Scientist: What is the target, and which sequences are we starting from?

Colleague: The target is a GNAT family N-acetyltransferase from Alphaproteobacteria, and the sequence shown may be just one domain of it. The binder is a nanobody. Numbering simply counts along each chain as shown.

Target sequence: MTPSSDDTTNQGASNQADGNADTGREVSDAYIQPAGRLDAPVIAALQNDVFPAEPWSESDVASLIQGPGAIAFLANGRDFGEVMPLGFVLARVAADEAEILTLGVLEDVRRKGLGRRLVESVADKARAQGAQRLHLEVAARNTAARDLYANRQFTEVGRRQNYYDDHGDGPDDAILLSRDLR

Starting nanobody: QVQLVETGGGLVQAGGSLRLSCAASGSTSRVVQMGWFRQAPGKEREFVATIRLRSGLPYYADSVKGRFTISRDNGKNMVYLQMHSLKPEDTAIYYCAAFALVSDGSGDVTEYWGQGTQVTVSS

The predicted pose of the binder on its target:
């Protein structure tokens, strides 16, 4: 399933992406790996952890991963001495355009650079698949995600006023961001 | 400010089953993960299982995979450890733990621990 344009969920918070600042749990062994259809249950669980107001079903994630031009990655690392998934990204390439559909890092391991690494992995894969630009939408109030993307060469190219539902803070704008991959 | 109370420990024969419960109270809104750790006499405390409270995503130590199941009931602030096919080497004090986000946005967690419940598996 594509990311919903249906405003029953918090689509503007598609990213609780991580910056490089804080001391949380150790992620020194973390690595980014391609994800496939069999990872859909894990990706759905991560989506539901990071964006609890915007749950996705396993079948919808599986459909997105199997779709044409799909790109998916997991960030895996160590917690309590065990290897576990810590973050994810889903994206799609169509012709010369790519779009990040969702990107998330577990809240207790954010600010360790995982969000940055996931974005760069998508950018590299999308470029290799012929994409010349990488797009996404983010809520105007999601300043952490906007800062991540500004630091990854994204610039604002559009804005939709009052696009996202009022979840107690009033309506929120959708900011369309774009990055040149060439 | 999180208090954890374990129940359900006891004596059981090898091959048997036992269910541990952990009740969390206090300032629980920032708890993102809860789990079970165990400590046998003379050994270091070791990881058994955790669960992400928002998603229900579980993680298990290799030694308990397929035999133990962790679950949660967020409405009651409860986490459970269902143990099957118990072995004498599962004998330990089992501690409930909760990991709560520090309010500064750092991603750091504060660890909270219960007092433990004894599980003894006899041959």
């Amino acid at each position: 399933m594509t990311p919903s344009s249906d405003d029953t969920t918090n689509q503007g918070a598609s990213n609780q992406a991580d910056g490089n600042a804080d001391t949380g749990r150790e992620v020194s062994d973390a690595y980014i790996q391609p994800a496939g259809r069999l990872d859909a249950p894990v990706i759905a669980a991560l989506q539901n952890d990071v964006f609890p107001a915007e749950p996705w079903s396993e079948s919808d994630v599986a459909s997105l991963i199997q779709g044409p031009g799909a790109i998916a990655f997991l960030a895996n690392g160590r917690d309590f001495g065990e290897v576990m998934p810590l973050g994810f990204v889903l994206a799609r390439v169509a012709a010369d355009e790519a779009e990040i559909l969702t990107l998330g890092v577990l809240e207790d391991v954010r600010r360790k650079g995982l969000g940055r690494r996931l974005v760069e992995s998508v950018a590299d894969k999308a470029r290799a698949q012929g994409a010349q630009r990488l797009h996404l939408e983010v809520a105007a109030r999601n300043t952490a995600a906007r800062d991540l993307y500004a630091n990854r060469q994204f610039t604002e190219v559009g804005r939709r006023q009052n696009y996202y539902d009022d979840h107690g803070d009033g309506p929120d704008d959708a900011i369309l961001l774009s990055r040149d991959l060439r | 400010q999180v208090q954890l109370v374990e129940t359900g420990g006891g004596l059981v024969q090898a091959g048997g089953s036992l269910r541990l419960s952990c009740a969390a109270s206090g300032s629980t809104s920032r708890v993102v993960q809860m789990g079970w750790f165990r400590q046998a006499p003379g050994k270091e405390r070791e990881f058994v299982a955790t669960i992400r409270l928002r998603s229900g995503l579980p993680y298990y130590a290799d030694s308990v995979k397929g035999r133990f199941t962790i679950s949660r009931d967020n409405g009651k602030n409860m986490v459970y450890l269902q143990m099957h096919s118990l072995k004498p080497e599962d004998t330990a004090i089992y501690y409930c733990a909760a990991f709560a986000l520090v309010s500064d946005g750092s991603g750091d967690v504060t660890e909270y621990w219960g007092q433990g419940t004894q599980v003894t598996v006899s041959s």

All the structures and binding outcomes we discuss are computed; none has been measured.

Scientist: How does the starting design sit?

Colleague: Its CDR2 lies along a target helix, where L57 touches A45, S55 hydrogen-bonds to D49, and R52 and R54 reach acids: R52 pairs with D49 and D108, R54 with E107. Framework residues F37 and F47 and CDR3 residue F99 rest on the target's F80, while Y59 covers M84. V32 and L101 sit against the loop around D108. So the surface mixes greasy patches with a good deal of negative charge.

Scientist: The first step has two mutations, R to Q at position 54 and G to S at position 107. What did the old residues do?

Colleague: R54, in CDR2, lies against D49 and forms a salt bridge with E107. G107, in CDR3, only grazes E107 and D108. The pair is predicted to bind much worse, so the starting design remains the best design so far. The model gives no trustworthy placement for the variant, so its new contacts can't be read. Glutamine has no charge to pair with E107, which may be part of the problem, but the step can't separate the two mutations.

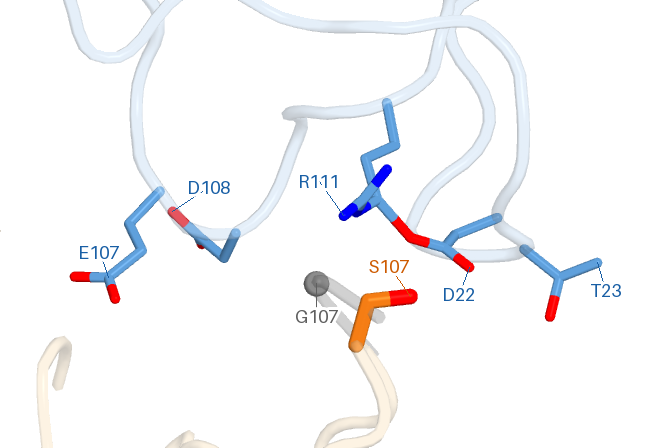
Close-up of G to S at position 107, laid onto the earlier design's pose, with the old side chain gray, the new one orange, and target residues including E107, D108 and R111 blue. Throughout, dashed lines are the polar contacts of just the one model drawn; the discussion ignores those that don't recur across predictions.

Scientist: Next, Q to I at position 33 together with R to Q at position 52?

Colleague: Q33, in CDR1, has only light contact with R25, D79, F80 and D108. R52, in CDR2, does more: it touches D49 and L106 and makes salt bridges with D49 and D108, despite sitting near the like-charged R25. The calculation strongly disfavors the double change, and it is dropped. Again there is no reliable pose. Losing the positive charge at 52 probably hurts beside two acids, though isoleucine at 33 could share the blame.

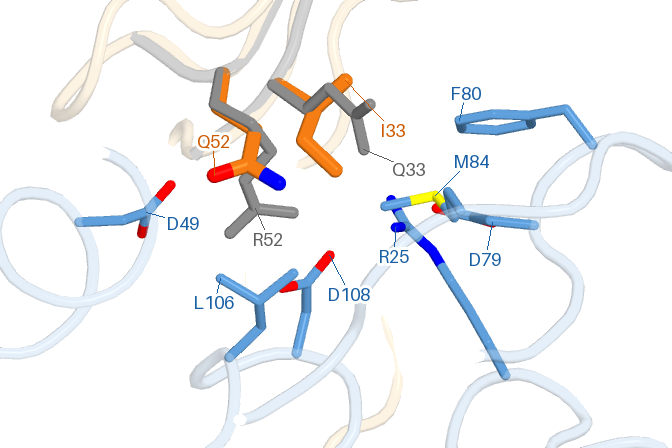
Close-up of Q to I at position 33 and R to Q at position 52, laid onto the earlier design's pose, with target residues including D49, D79, F80 and D108.

Scientist: What about S to D at position 55?

Colleague: S55 is a small CDR2 residue resting on A45 and D49, with a hydrogen bond to D49. Aspartate here is expected to reduce affinity sharply, so the starting design still stands. No dependable arrangement comes out of the model. A likely reason is repulsion: the mutation sets a negative charge next to the target's own D49.

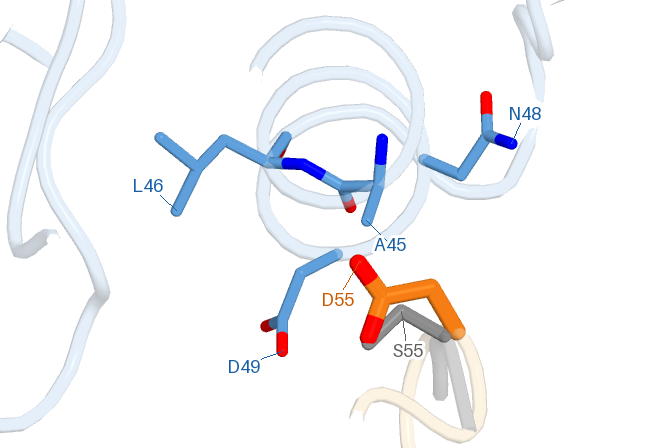
Close-up of S to D at position 55, laid onto the earlier design's pose, with target residues A45, L46, N48 and D49.

Scientist: And L to I at position 57?

Colleague: L57, also in CDR2, sits on the helix at A45. Isoleucine is predicted to bind worse, and the mutation is not kept. The variant's pose is too uncertain to interpret. Both side chains are greasy and equal in size, so the contacts don't explain the loss.

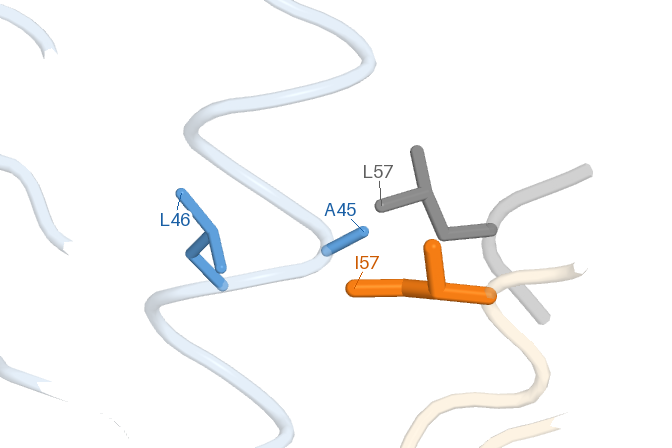
Close-up of L to I at position 57, with target residues A45 and L46.

Scientist: Then L to F at the same position, 57?

Colleague: The starting point is the same leucine on A45. This time there is a predicted gain, and F57 is carried forward in the best design so far. The phenylalanine touches V42 as well as A45. The pose shifts, and S55 gives up its hydrogen bond to D49. The larger aromatic ring probably covers more of this apolar patch, enough to outweigh that loss.

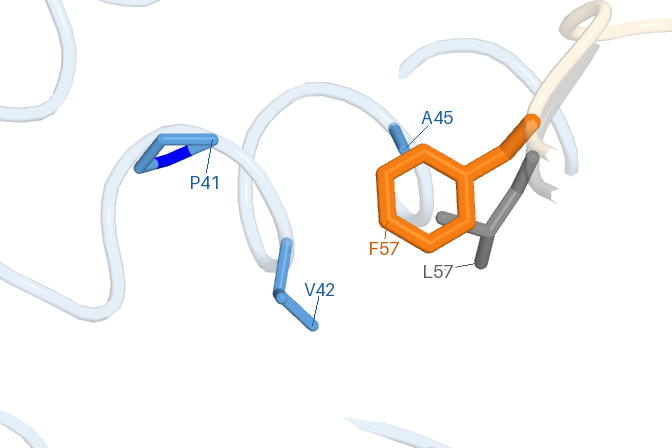
Close-up of L to F at position 57, with target residues P41, V42 and A45.

Scientist: Now V to I at position 109?

Colleague: V109 is in CDR3 and makes only slight contact with R25 and D108. The calculation sees practically no difference, so valine stays. The isoleucine does settle against D108 in a shifted pose. A little more greasy surface beside a charged residue may simply not be worth much.

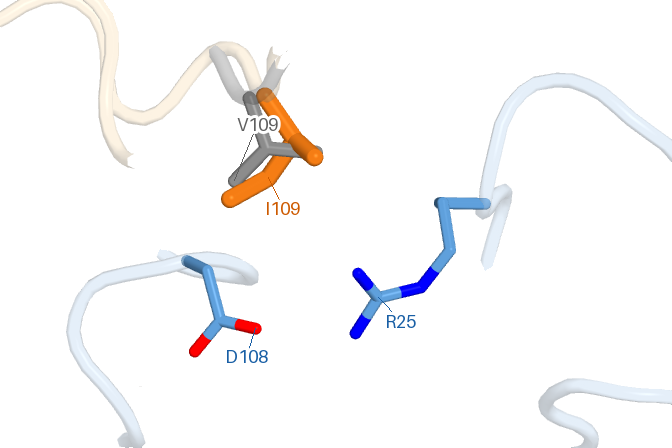
Close-up of V to I at position 109, with the old binder laid onto the new pose and target residues R25 and D108.

Scientist: Back to CDR1: what does Q to R at position 33 do?

Colleague: Q33 merely brushes R25, F80 and D108. Arginine is favored by the calculation, and R33 joins F57 in the best design so far. It forms salt bridges with D79 and D108 and lies against F80. The likely benefit is a positive charge placed between two acids, where glutamine had none to offer.

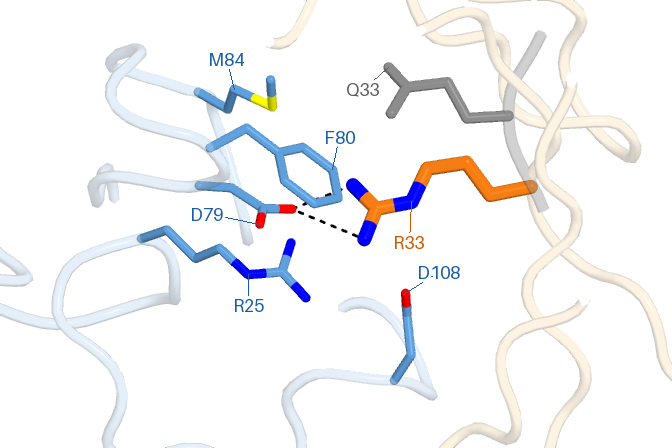
Close-up of Q to R at position 33, with target residues including D79, F80 and D108.

Scientist: Would an arginine also work at position 59, as Y to R?

Colleague: Y59, at the end of CDR2, covers M84 and P85. Replacing it is expected to reduce affinity greatly, so tyrosine stays. On paper R59 looks busy: its side chain hydrogen-bonds to the backbone of D79, E82 and V83 and makes a salt bridge with D79. But it no longer covers P85, R33 comes away from F80, and F47 from M84. The new polar contacts probably don't repay the lost greasy ones.

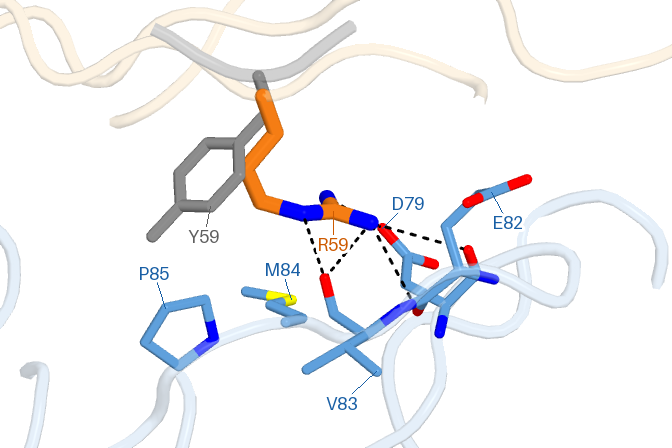
Close-up of Y to R at position 59, with target residues D79, E82, V83, M84 and P85.

Scientist: With R33 in place, what does R to D at position 33 do?

Colleague: R33 is the residue bridging to D79 and D108 while resting on F80. Aspartate brings a large predicted loss, and R33 is retained. The model can't place this variant with confidence. Reversing the charge would set an acid facing two acids, so repulsion is the natural inference.

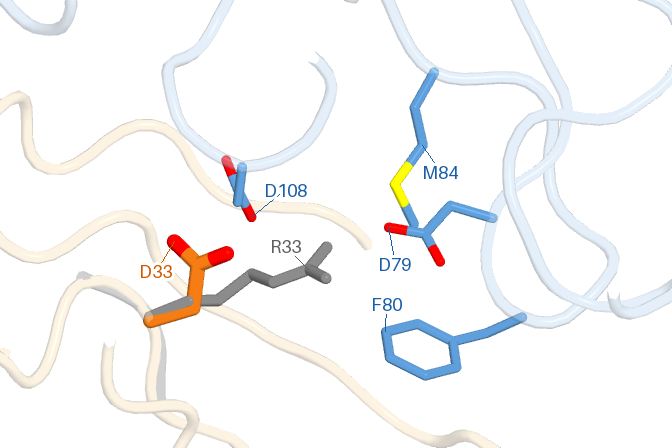
Close-up of R to D at position 33, laid onto the earlier design's pose, with target residues D79, F80, M84 and D108.

Scientist: Position 55 again, now S to H?

Colleague: In the best design so far, S55 touches A45 and D49 without a hydrogen bond. Histidine is predicted to bind far worse, and serine is kept. Locally that is surprising: H55 keeps both contacts and adds a hydrogen bond to D49, and R54's side chain gains one to the D49 backbone. Yet the pose shifts, R33 leaves F80, and R52 no longer packs against D49. Perhaps the bulkier side chain disturbs its neighbors.

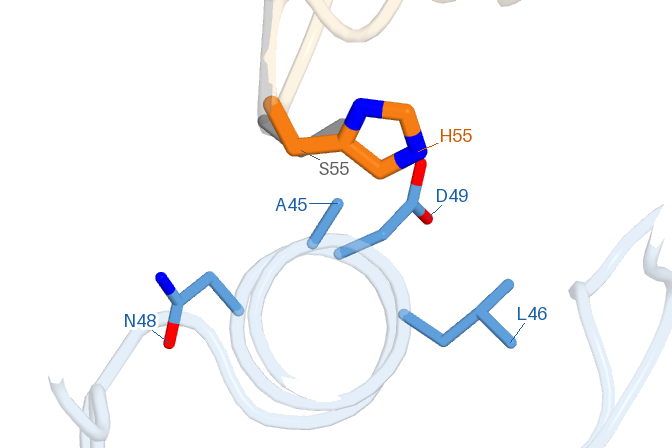
Close-up of S to H at position 55, with target residues A45, L46, N48 and D49.

Scientist: And the pair L to P at position 101 with G to S at position 105?

Colleague: Both are in CDR3. L101 lies on E107 and D108, while G105 has no lasting contact with the target. Together they leave predicted affinity about level, so neither is adopted. P101 keeps the leucine's contacts, and the backbone of S105 hydrogen-bonds to R111. Elsewhere R30 pairs with E107, R54 hydrogen-bonds to the D49 backbone and V109 reaches D108, but S55 pulls away from D49. The extra contacts don't show up as a gain, and their list doesn't say why.

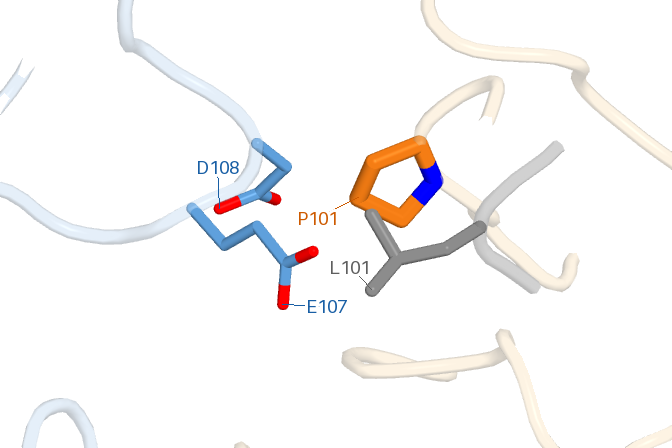
Close-up of L to P at position 101, with target residues E107 and D108.

Scientist: What about F to R at position 99?

Colleague: F99, in CDR3, rests on F80. Arginine comes out roughly even with the best design so far, which therefore keeps its phenylalanine. R99 still touches F80, adds D108, and forms salt bridges with D79 and D108. In the shifted pose, though, R33 loses its own salt bridge with D108. The two arginines may be sharing the same acids, leaving little net benefit.

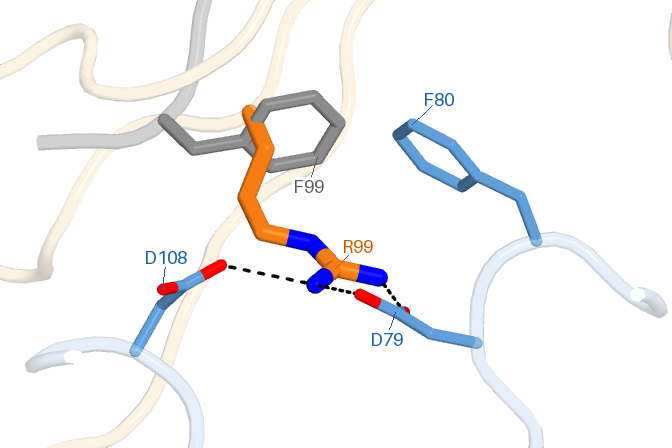
Close-up of F to R at position 99, with target residues D79, F80 and D108.

Scientist: Can position 57 take a polar residue, F to N?

Colleague: F57 covers V42 and A45. Asparagine is strongly disfavored by the calculation, so the phenylalanine stays. There is no pose worth reading. A smaller, polar side chain is a poor match for that apolar patch, which probably accounts for the drop.

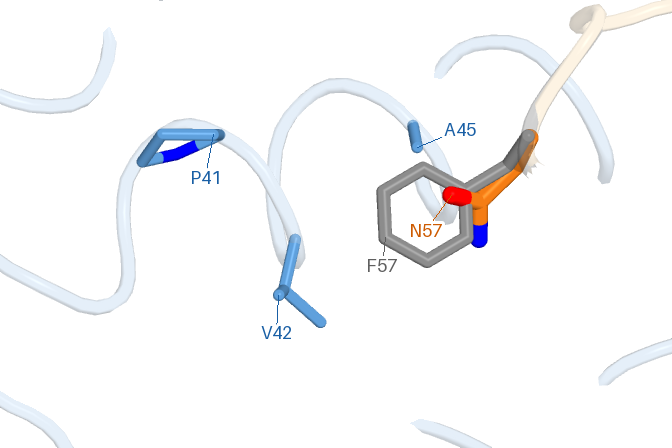
Close-up of F to N at position 57, laid onto the earlier design's pose, with target residues P41, V42 and A45.

Scientist: Next, R to Y at position 33 along with D to H at position 108 of the binder?

Colleague: R33 holds its salt bridges with the target's D79 and D108 and its contact with F80. The binder's own D108, in CDR3, touches nothing steadily. The pair is expected to reduce affinity heavily, and both mutations are rejected. The model again fails to settle on a pose. Tyrosine can't replace arginine's charge, a plausible cause, but the histidine's share is unknown.

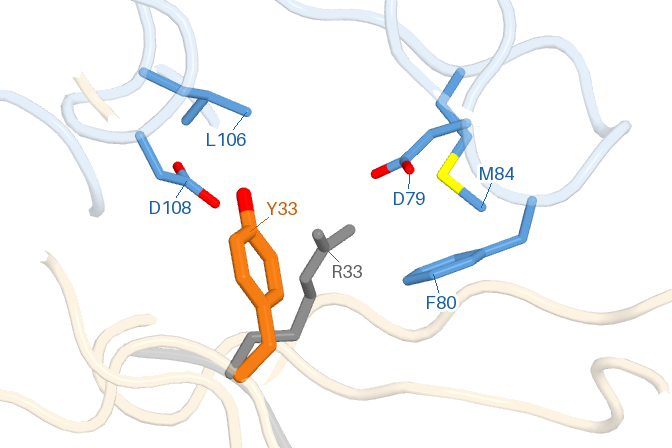
Close-up of R to Y at position 33, laid onto the earlier design's pose, with target residues including D79, F80 and D108.

Scientist: And Y to K at position 59 with E to M at position 111?

Colleague: Y59 is still on M84 and P85, and E111, in CDR3, has a faint contact with R25. The calculation puts this pair far below the best design so far, which is unchanged. K59 keeps M84 and its side chain hydrogen-bonds to the V83 backbone, but P85 is uncovered, and M111 has no steady contact. R54 gains a hydrogen bond to the D49 backbone, while R33 loses F80, F47 loses M84 and F57 loses V42. Shedding that much greasy contact likely matters, though the two mutations can't be told apart.

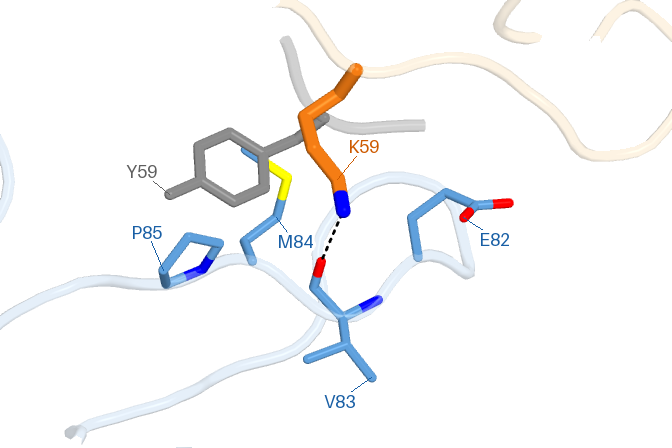
Close-up of Y to K at position 59, with target residues E82, V83, M84 and P85.

Scientist: What happens with Y to W at position 59 plus F to K at position 99?

Colleague: Y59 covers M84 and P85, and F99 rests on F80. Together the mutations are predicted to bind better, and both are carried forward. W59 keeps both of the tyrosine's contacts. K99 stays on F80, adds D108, and makes salt bridges with D79 and D108. T50 now reaches M84, and R54 and S55 each hydrogen-bond to D49, while R33 gives up D108 and F47 gives up F80. A broad aromatic on the greasy strand and a positive charge near the acids both make sense, but nothing here isolates either one.

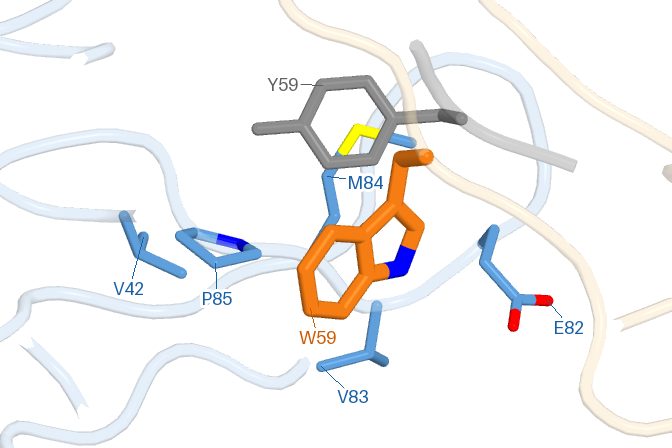
Close-up of Y to W at position 59, with target residues including E82, V83, M84 and P85.

Scientist: Which design is the overall best?

Colleague: That one. It carries Q to R at position 33, L to F at 57, Y to W at 59 and F to K at 99, and its predicted gain over the start is large.

Final nanobody: QVQLVETGGGLVQAGGSLRLSCAASGSTSRVVRMGWFRQAPGKEREFVATIRLRSGFPWYADSVKGRFTISRDNGKNMVYLQMHSLKPEDTAIYYCAAKALVSDGSGDVTEYWGQGTQVTVSS

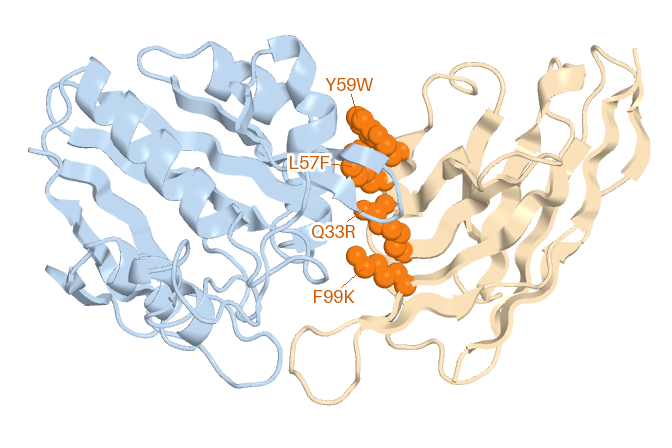
The whole final complex, with the target pale blue, the binder pale orange, and the side chains that differ from the start shown as orange spheres.

Scientist: So what does this target want from a binder?

Colleague: The predictions favor matching two kinds of surface. On the helix around A45, position 57 wants a large aromatic: phenylalanine beats leucine, while isoleucine and asparagine both lose ground. Along the strand at M84 and P85, position 59 also favors an aromatic. Arginine alone is much worse there, and lysine fails alongside another mutation. Tryptophan is in the best design, but it arrived with K99, so its own contribution is open.

Near D79 and D108, position 33 favors arginine. Aspartate is strongly disfavored there, and isoleucine and tyrosine appear only in losing pairs. Position 99 accepts a positive charge: arginine is neutral alone, and lysine comes with the gain shared with W59. Keeping arginines at 52 and 54, facing D49, D108 and E107, also looks sensible, though each was replaced only as part of a pair.

Position 55, tight against D49, favors a small serine over aspartate or histidine. Positions 101 and 109 seem more forgiving, given the few changes tried. The main things to avoid are new acids facing the target's acids, and polar or charged side chains where the greasy patches need covering. A longer list of contacts isn't enough either: R59 and H55 both gain hydrogen bonds and are still predicted to bind far worse.